Antibody Fv design against ribosomal protein bS20

The target is bS20, a protein of the bacterial small ribosomal subunit. The site is an arginine-rich helical stretch and the loop leading into it, and the binder is an antibody Fv with heavy and light variable domains.

Target sequence: MAIHKSAGKRMRQNETRRLRNRHVKTSIKTMVKKVREAAQEKNEAKAKEVLARVIPLVDKAASQGVIHWRNRSRKISRLTKLVNAMGAKN

Starting design: VH: QVQLVQSGAEVKKPGASVKVSCKGSGYTFTDAIIHWVRQAPGQRLEWIGEIYVIVREAKYNQKFKGRVTLTVDISASTAYMELSSLRSEDTAVYYCAREDLESDDIYALDIWGQGTLVTVSS VL: DVVMTQSPLSLPVTPGEPASISCRSSQSLLFSDGNTYLNWYLQKPGQSPQLLIYGASNRFSGVPDRFSGSGSGTDFTLKISRVEAEDVGVYYCMQFYQPPLTFGQGTKVEIK

Computed backbone of the complex, before any changes:
Amino acid sequence: MAIHKSAGKRMRQNETRRLRNRHVKTSIKTMVKKVREAAQEKNEAKAKEVLARVIPLVDKAASQGVIHWRNRSRKISRLTKLVNAMGAKN
Amino acid sequence: QVQLVQSGAEVKKPGASVKVSCKGSGYTFTDAIIHWVRQAPGQRLEWIGEIYVIVREAKYNQKFKGRVTLTVDISASTAYMELSSLRSEDTAVYYCAREDLESDDIYALDIWGQGTLVTVSS
Amino acid sequence: DVVMTQSPLSLPVTPGEPASISCRSSQSLLFSDGNTYLNWYLQKPGQSPQLLIYGASNRFSGVPDRFSGSGSGTDFTLKISRVEAEDVGVYYCMQFYQPPLTFGQGTKVEIK
């Protein structure tokens, strides 16, 4: 019986990349959800705090090719508008 | 009547700096990225950089990094491009252009300023 | 950098006839989101560039339907079904896929 180590190495490298990409997407989803939850709670300070942490995560995702660079811009714009709207509450 | 209106032509000597303004109207200024593009005589359009207005974050073409600064004044709905240490090769028409962030499917420069001629001569 | 190559660079046309401009990118402009990040611009004499086509094939608002874009991946074409006198100028393809954003050399369309 023959054992082919090169196939195992290739599978581990592919799996590592898939896991990294899934982790990045999950992290973004979690942080986006936290921004929306803070907005639903009317907690402007918390919403701004979480938004500031989302931006570098989305930037990293774009640089790694997980999301497109131009899509990164739309994501940030929409969340920033949501948070800014909390300040105009009258 | 979305528009971008740029400041007027400039004549500069080598080593000087120039600052070009780009005032937006007819849209929410913070809903955009403002791009800067130049065109030297007889040459193709060349991207200089972009500034993401609401977060005041700039990205630069590496060719210009260190000599160009992009800024915005949100209260005046105006973007600025400053280019320093001017050389004769910097003689060009400089354009600002809008990328509309409210669009889901239009990844493009949809509105352009009229252009600003910058002439660098000794 | 993504290199954008246009042909022809000069295109004399007779009014009423079709025209075709090719653009090739040094890498695919199709991203896994299904979007193709290729634009076409027209710079009429004495004017700033104006957007004609985005996403390789979508006409921008107000652009006449005689303009059409096609292509996928790395090879793109702009067609004008019947050239009119107002269509003269320099046509640029541009990739919006990754920084630095880059343009083709331009194709000068003129009446012969």

The site comprises target loop residues G65 to H68, much of the helix from W69 to N84, and nearby D59. Binder residues are marked heavy or light and are numbered sequentially along each chain. All structures and binding effects described here are computed by a predictive model, not measured. Each design is built on and compared with the parent sequence, the best one up to that point.

1. The first design carries light Y37->R, in CDR-L1, where the tyrosine rests against target H68 and R70. The replacement is predicted to diminish binding. The model finds no reliable placement for this design, so its contacts are unknown. A likely reason for the loss is that arginine removes an aromatic face and brings positive charge close to target R70.

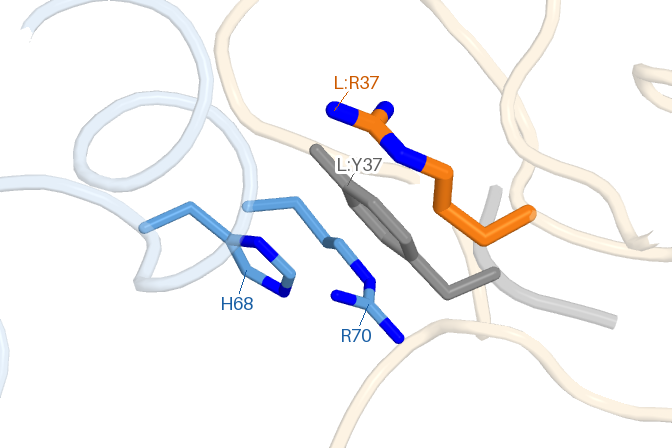
Light Y37->R beside target H68 and R70, with the old side chain in gray, the new one in orange and target residues in blue. The close-ups each come from a single predicted structure, whose polar contacts are dashed; the description keeps to bonds found in a majority of the models.

2. Heavy Y107->H alters a CDR-H3 tyrosine that lies against target R70 and R74. This design comes out behind in the prediction, and its binding geometry is uncertain. The smaller histidine ring may give these arginines less surface to lie on.

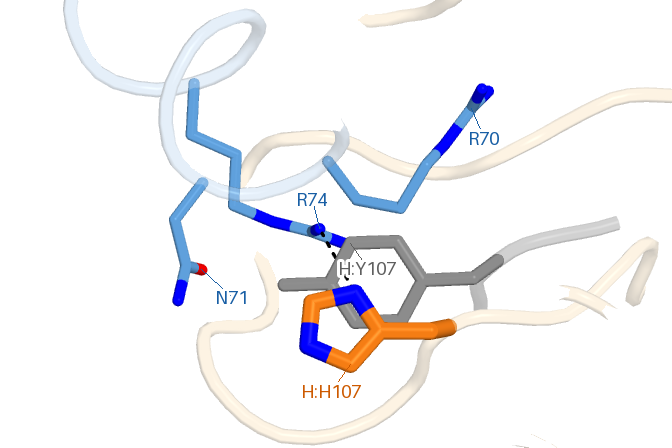
Heavy Y107->H with target R70, N71 and R74.

3. Heavy D100->Q replaces a CDR-H3 aspartate that only grazes target R74. The design is more likely to bind, by the model, and becomes the parent sequence. Heavy Q100 hydrogen-bonds to target R74 through its backbone. Since the bond comes from the main chain, glutamine may help indirectly, by changing how the loop sits.

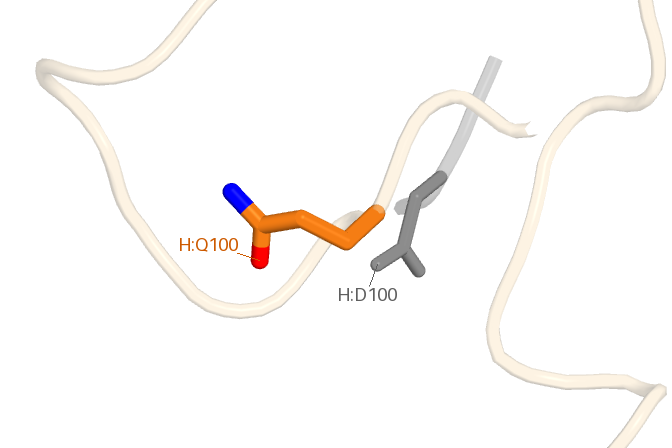
Heavy D100->Q, with no target residue near enough to be drawn.

4. Light Y37->S puts serine in place of the tyrosine that contacts target H68 and R70. The design falls far behind in the prediction, with no dependable model of the complex. Serine adds no charge, so this result and the arginine result together suggest that losing the ring is itself costly.

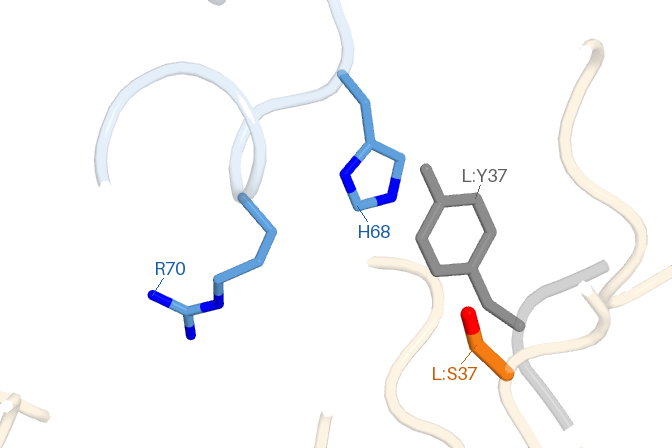
Light Y37->S with target H68 and R70.

5. In CDR-L3, light Y97->I changes a residue whose backbone hydrogen-bonds to target H68. By the model, the design is less likely to bind, and its position on the target is unresolved. The original contact does not explain this, since isoleucine has the same backbone groups. Its branched side chain might favor a different loop shape.

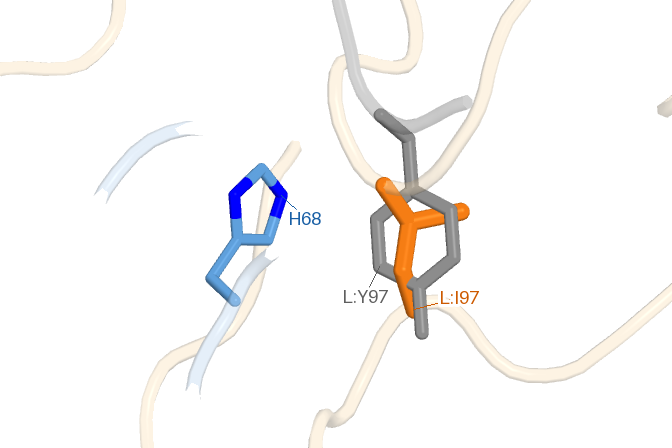
Light Y97->I with target H68.

6. Heavy Y107->S exchanges the ring lying against target R70 and R74 for a small polar side chain. This is predicted to diminish binding, and no trustworthy contacts can be assigned. Neither serine nor histidine matches tyrosine here, which suggests that a broad aromatic surface suits the long side chains and flat charged ends of the arginines.

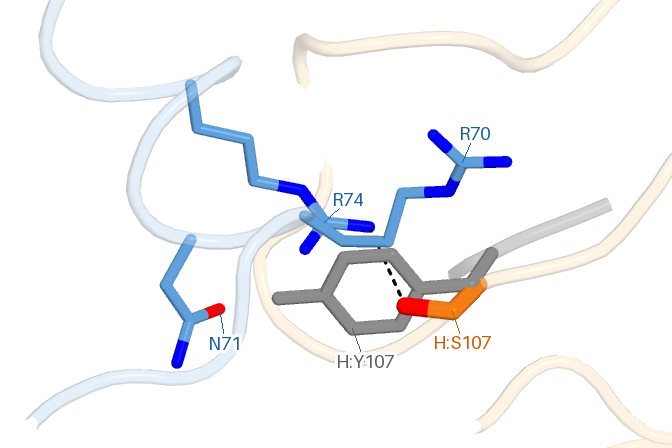
Heavy Y107->S with target R70, N71 and R74.

7. Heavy E99->K changes a CDR-H3 glutamate that forms salt bridges with target R70 and R74. The design is much less likely to bind, by the model, which cannot place it with confidence. Lysine probably turns attraction into repulsion at the center of this basic patch.

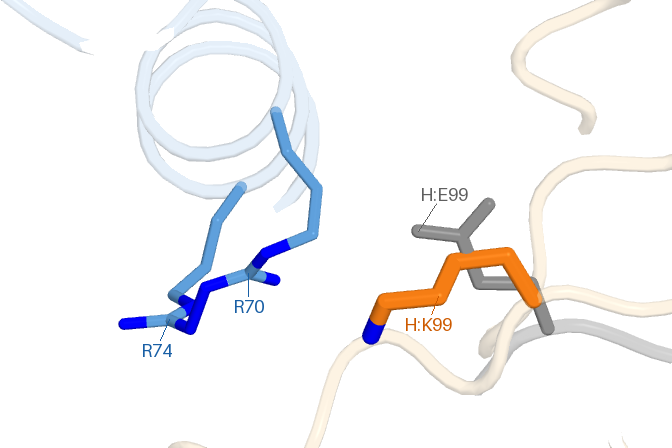
Heavy E99->K with target R70 and R74.

8. Light Q98->I alters a CDR-L3 residue with no consistent target contact. The design comes out about level in the prediction and is not carried forward. Isoleucine makes no lasting contact either, which probably explains why the change in polarity matters so little.

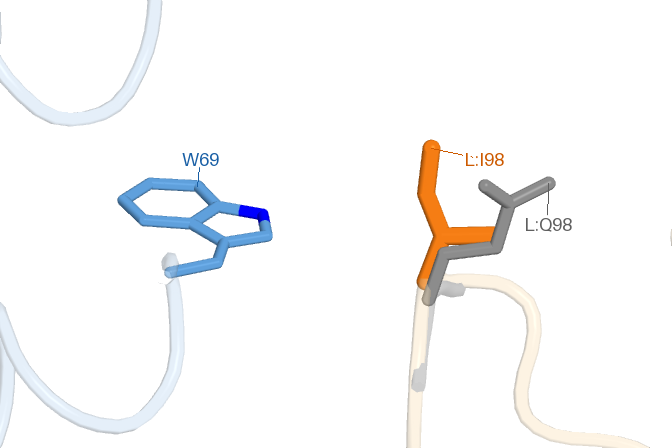
Light Q98->I with target W69.

9. Heavy E57->R reverses a charge in CDR-H2, where the glutamate pairs with target R72 but also lies near the acidic target D59. The design comes out behind in the prediction, without a well-defined bound arrangement. Arginine could in principle pair with target D59, but losing the salt bridge and facing the positive charge of target R72 seem to matter more.

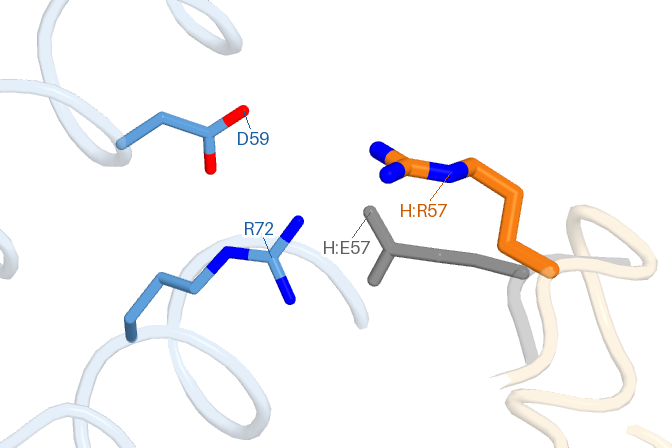
Heavy E57->R, laid onto the pose of the parent sequence, with target D59 and R72.

10. Heavy I33->W enlarges a CDR-H1 residue that lightly brushes target R70 and S73. The replacement is predicted to diminish binding. Tryptophan does press against target S73, but heavy Y52 loses its hydrogen bond to that residue's backbone. Heavy E99 also stops packing against target R74, and the backbone of heavy E102 loses its bond to target R78. The bulky ring appears to gain its contact by disturbing others.

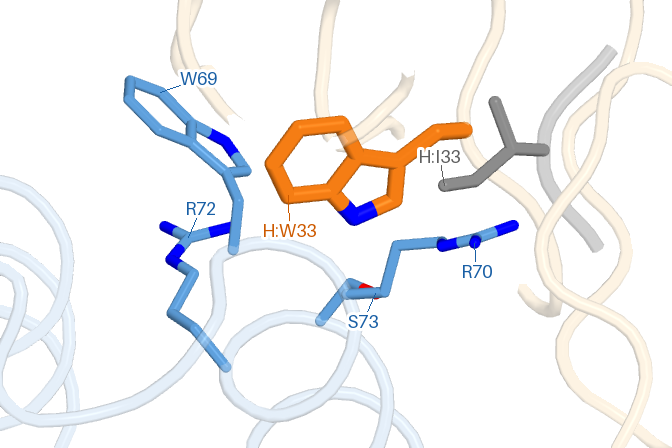
Heavy I33->W with target W69, R70, R72 and S73.

11. Heavy I33->A shortens the same isoleucine, with its marginal contacts to target R70 and S73. This design comes out far ahead in the prediction and becomes the parent sequence, retaining heavy Q100. Alanine has no stable contact of its own, but the contacts of CDR-H2 shift. Heavy I54 now meets target S77, and heavy V55 meets target T80. Heavy Y52 gains a hydrogen bond to target R70, while giving up its packing against target I76 and its bonds to the backbone of target S73 and S77. Read alongside the tryptophan result, this suggests that a small residue leaves room for CDR-H2 to settle against the helix.

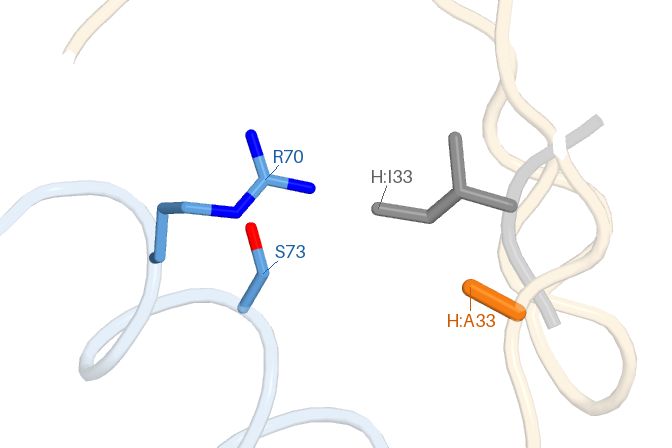
Heavy I33->A with target R70 and S73.

12. Heavy Y52->I replaces the CDR-H2 tyrosine that now hydrogen-bonds to target R70 and rests on target S73. The replacement is predicted to boost binding and joins the parent sequence. Isoleucine keeps the contact with target S73 but not the hydrogen bond. New packing appears between heavy framework residue W47 and target W69, heavy E50 and target R70, and heavy V55 and target I76. Packing is lost between heavy D31 and target K81, and between light Y97 and target H68. The more compact side chain may let its neighbors approach the helix more closely.

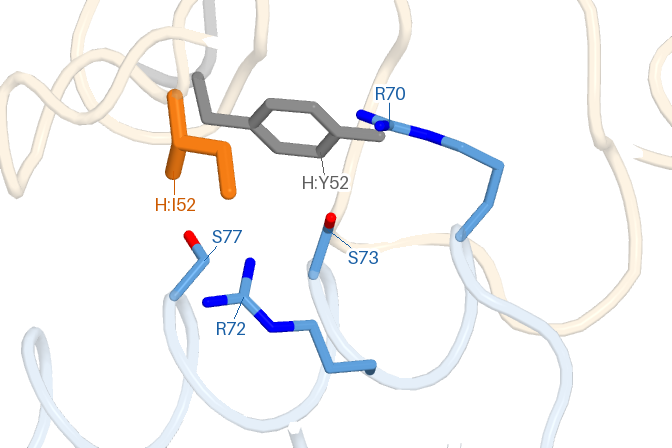
Heavy Y52->I with target R70, R72, S73 and S77.

13. Light F96->L changes a CDR-L3 residue that leans on target R70 and bonds through its backbone to target H68. Predicted binding is essentially unchanged, and the parent sequence stays. Leucine gives up the packing, keeps the backbone bond and adds one to target W69, while heavy D104 gains a hydrogen bond to target N71. These gains and the loss may roughly cancel.

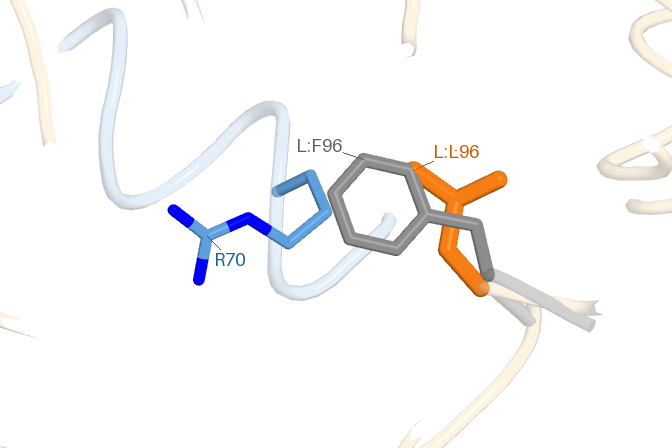
Light F96->L with target R70.

14. Heavy D31->E lengthens a CDR-H1 side chain that forms a salt bridge with target K81. By the model, the design is about as likely to bind as the parent sequence, so aspartate remains. Glutamate preserves the bridge and adds packing against the lysine. The charge, which both residues supply, is probably what counts.

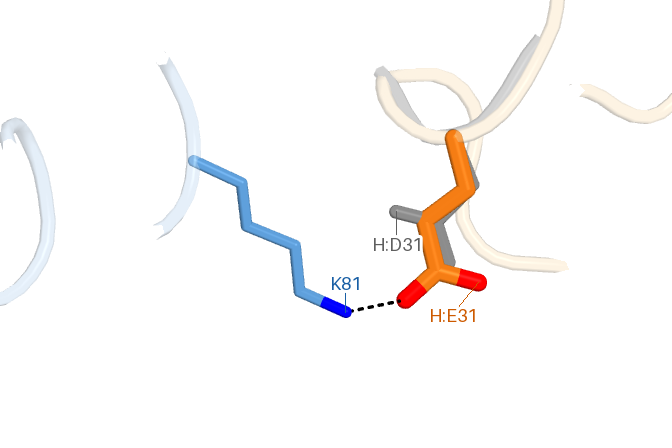
Heavy D31->E with target K81.

15. Heavy I106->Q alters a CDR-H3 residue whose backbone hydrogen-bonds to target R74. The prediction is nearly a tie, and the replacement is not kept. The backbone bond persists, although heavy E102 loses its salt bridge to target K81. A contact made through the main chain plausibly accommodates either side chain here.

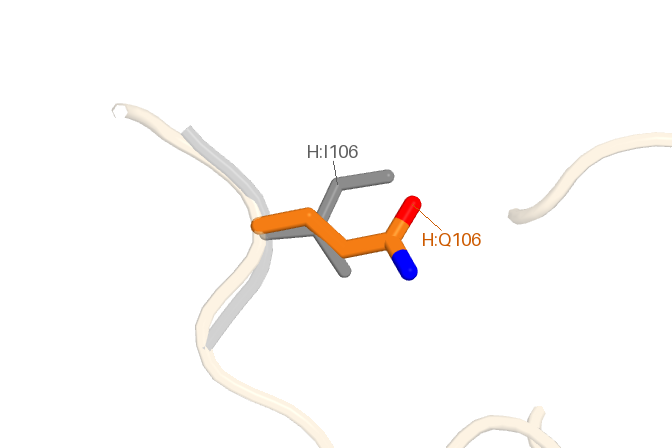
Heavy I106->Q, with no target residue close enough to appear.

16. Light F96->E puts an acid in place of the phenylalanine that touches target R70 and makes a backbone bond to target H68. The design comes out roughly even in the prediction, and phenylalanine stays. Glutamate keeps those contacts and adds a salt bridge to target R70 and a backbone bond to target W69. Heavy D104 gains a hydrogen bond to target N71, while heavy E50 loses its packing against target R70. That arginine already pairs with heavy E50 and E99, so another acid may have little to add.

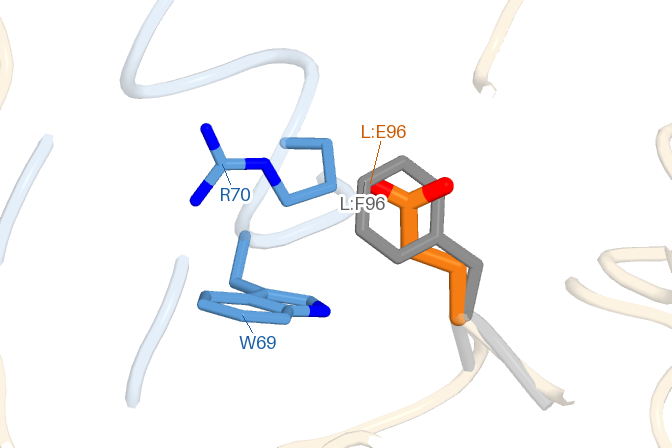
Light F96->E with target W69 and R70.

17. Light D33->N removes the charge from a CDR-L1 residue that just reaches target H68. Predicted binding hardly moves, and the parent sequence is retained. Asparagine has no persistent contact with the target, suggesting that the original glancing contact contributes little.

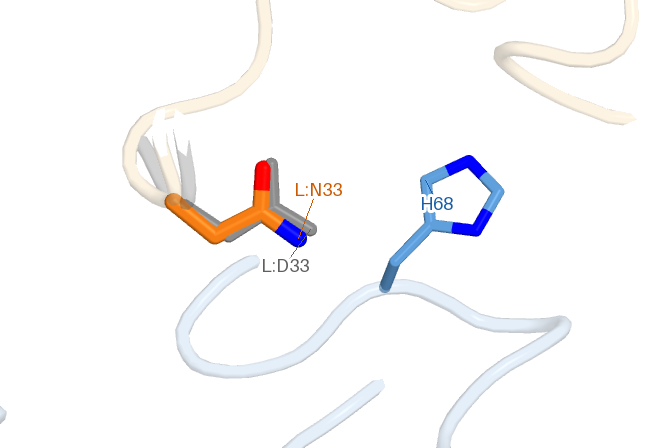
Light D33->N with target H68.

18. Light Y37->H changes a tyrosine that, in the current parent sequence, rests against target H68 alone. The replacement is predicted neither to boost nor to diminish binding appreciably, and it is not adopted. Histidine maintains that contact, while heavy E99 gains packing against target R70 and heavy Y107 against target H68. A flat ring may be enough here, though arginine and serine were tested in earlier parent sequences, so the comparison is imperfect.

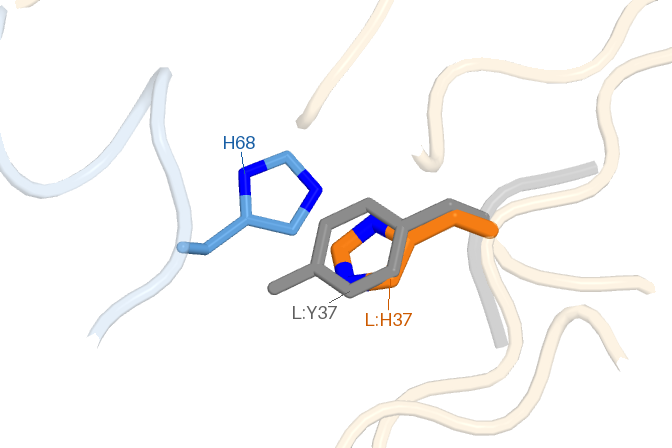
Light Y37->H with target H68.

The best overall is design 12, which carries heavy I33->A + heavy Y52->I + heavy D100->Q. It comes out far ahead of the starting design in the prediction, and its interface is modelled with confidence.

Final design: VH: QVQLVQSGAEVKKPGASVKVSCKGSGYTFTDAAIHWVRQAPGQRLEWIGEIIVIVREAKYNQKFKGRVTLTVDISASTAYMELSSLRSEDTAVYYCAREQLESDDIYALDIWGQGTLVTVSS VL: DVVMTQSPLSLPVTPGEPASISCRSSQSLLFSDGNTYLNWYLQKPGQSPQLLIYGASNRFSGVPDRFSGSGSGTDFTLKISRVEAEDVGVYYCMQFYQPPLTFGQGTKVEIK

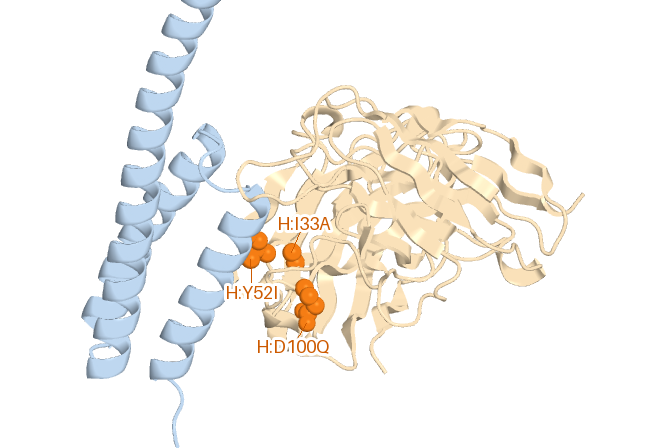
The whole final complex, with the target in pale blue, the binder in pale orange and the side chains that differ from the start as orange spheres.

Against this target, the predictions favor acidic side chains facing the basic helix. Heavy E50 and E99 pair with target R70, heavy E99 also with target R74, heavy E57 with target R72, heavy D104 with target R78, and heavy D31 and E102 with target K81. The CDR-H3 backbone adds hydrogen bonds to target R74 and R78, and glutamine is preferred to aspartate at heavy 100.

Around these charges, the model favors tyrosine at heavy 107, against target R70 and R74, and a ring, either tyrosine or histidine, at light 37, against target H68. The CDR-L3 backbone holds target H68 and W69, and the latter also lies against heavy W47 and K59 and light P99 and L101. A small residue at heavy 33 and, alongside it, a compact hydrophobic one at heavy 52 appear to let heavy I54 and V55 lie along the helix.

The predictions argue against positive charge at heavy 57 or 99, bulk at heavy 33, smaller side chains at heavy 107, loss of the ring at light 37 and isoleucine at light 97. Extra contacts at heavy 31 or light 96 bring no clear predicted gain, so a replacement is best judged by its effect on the whole interface.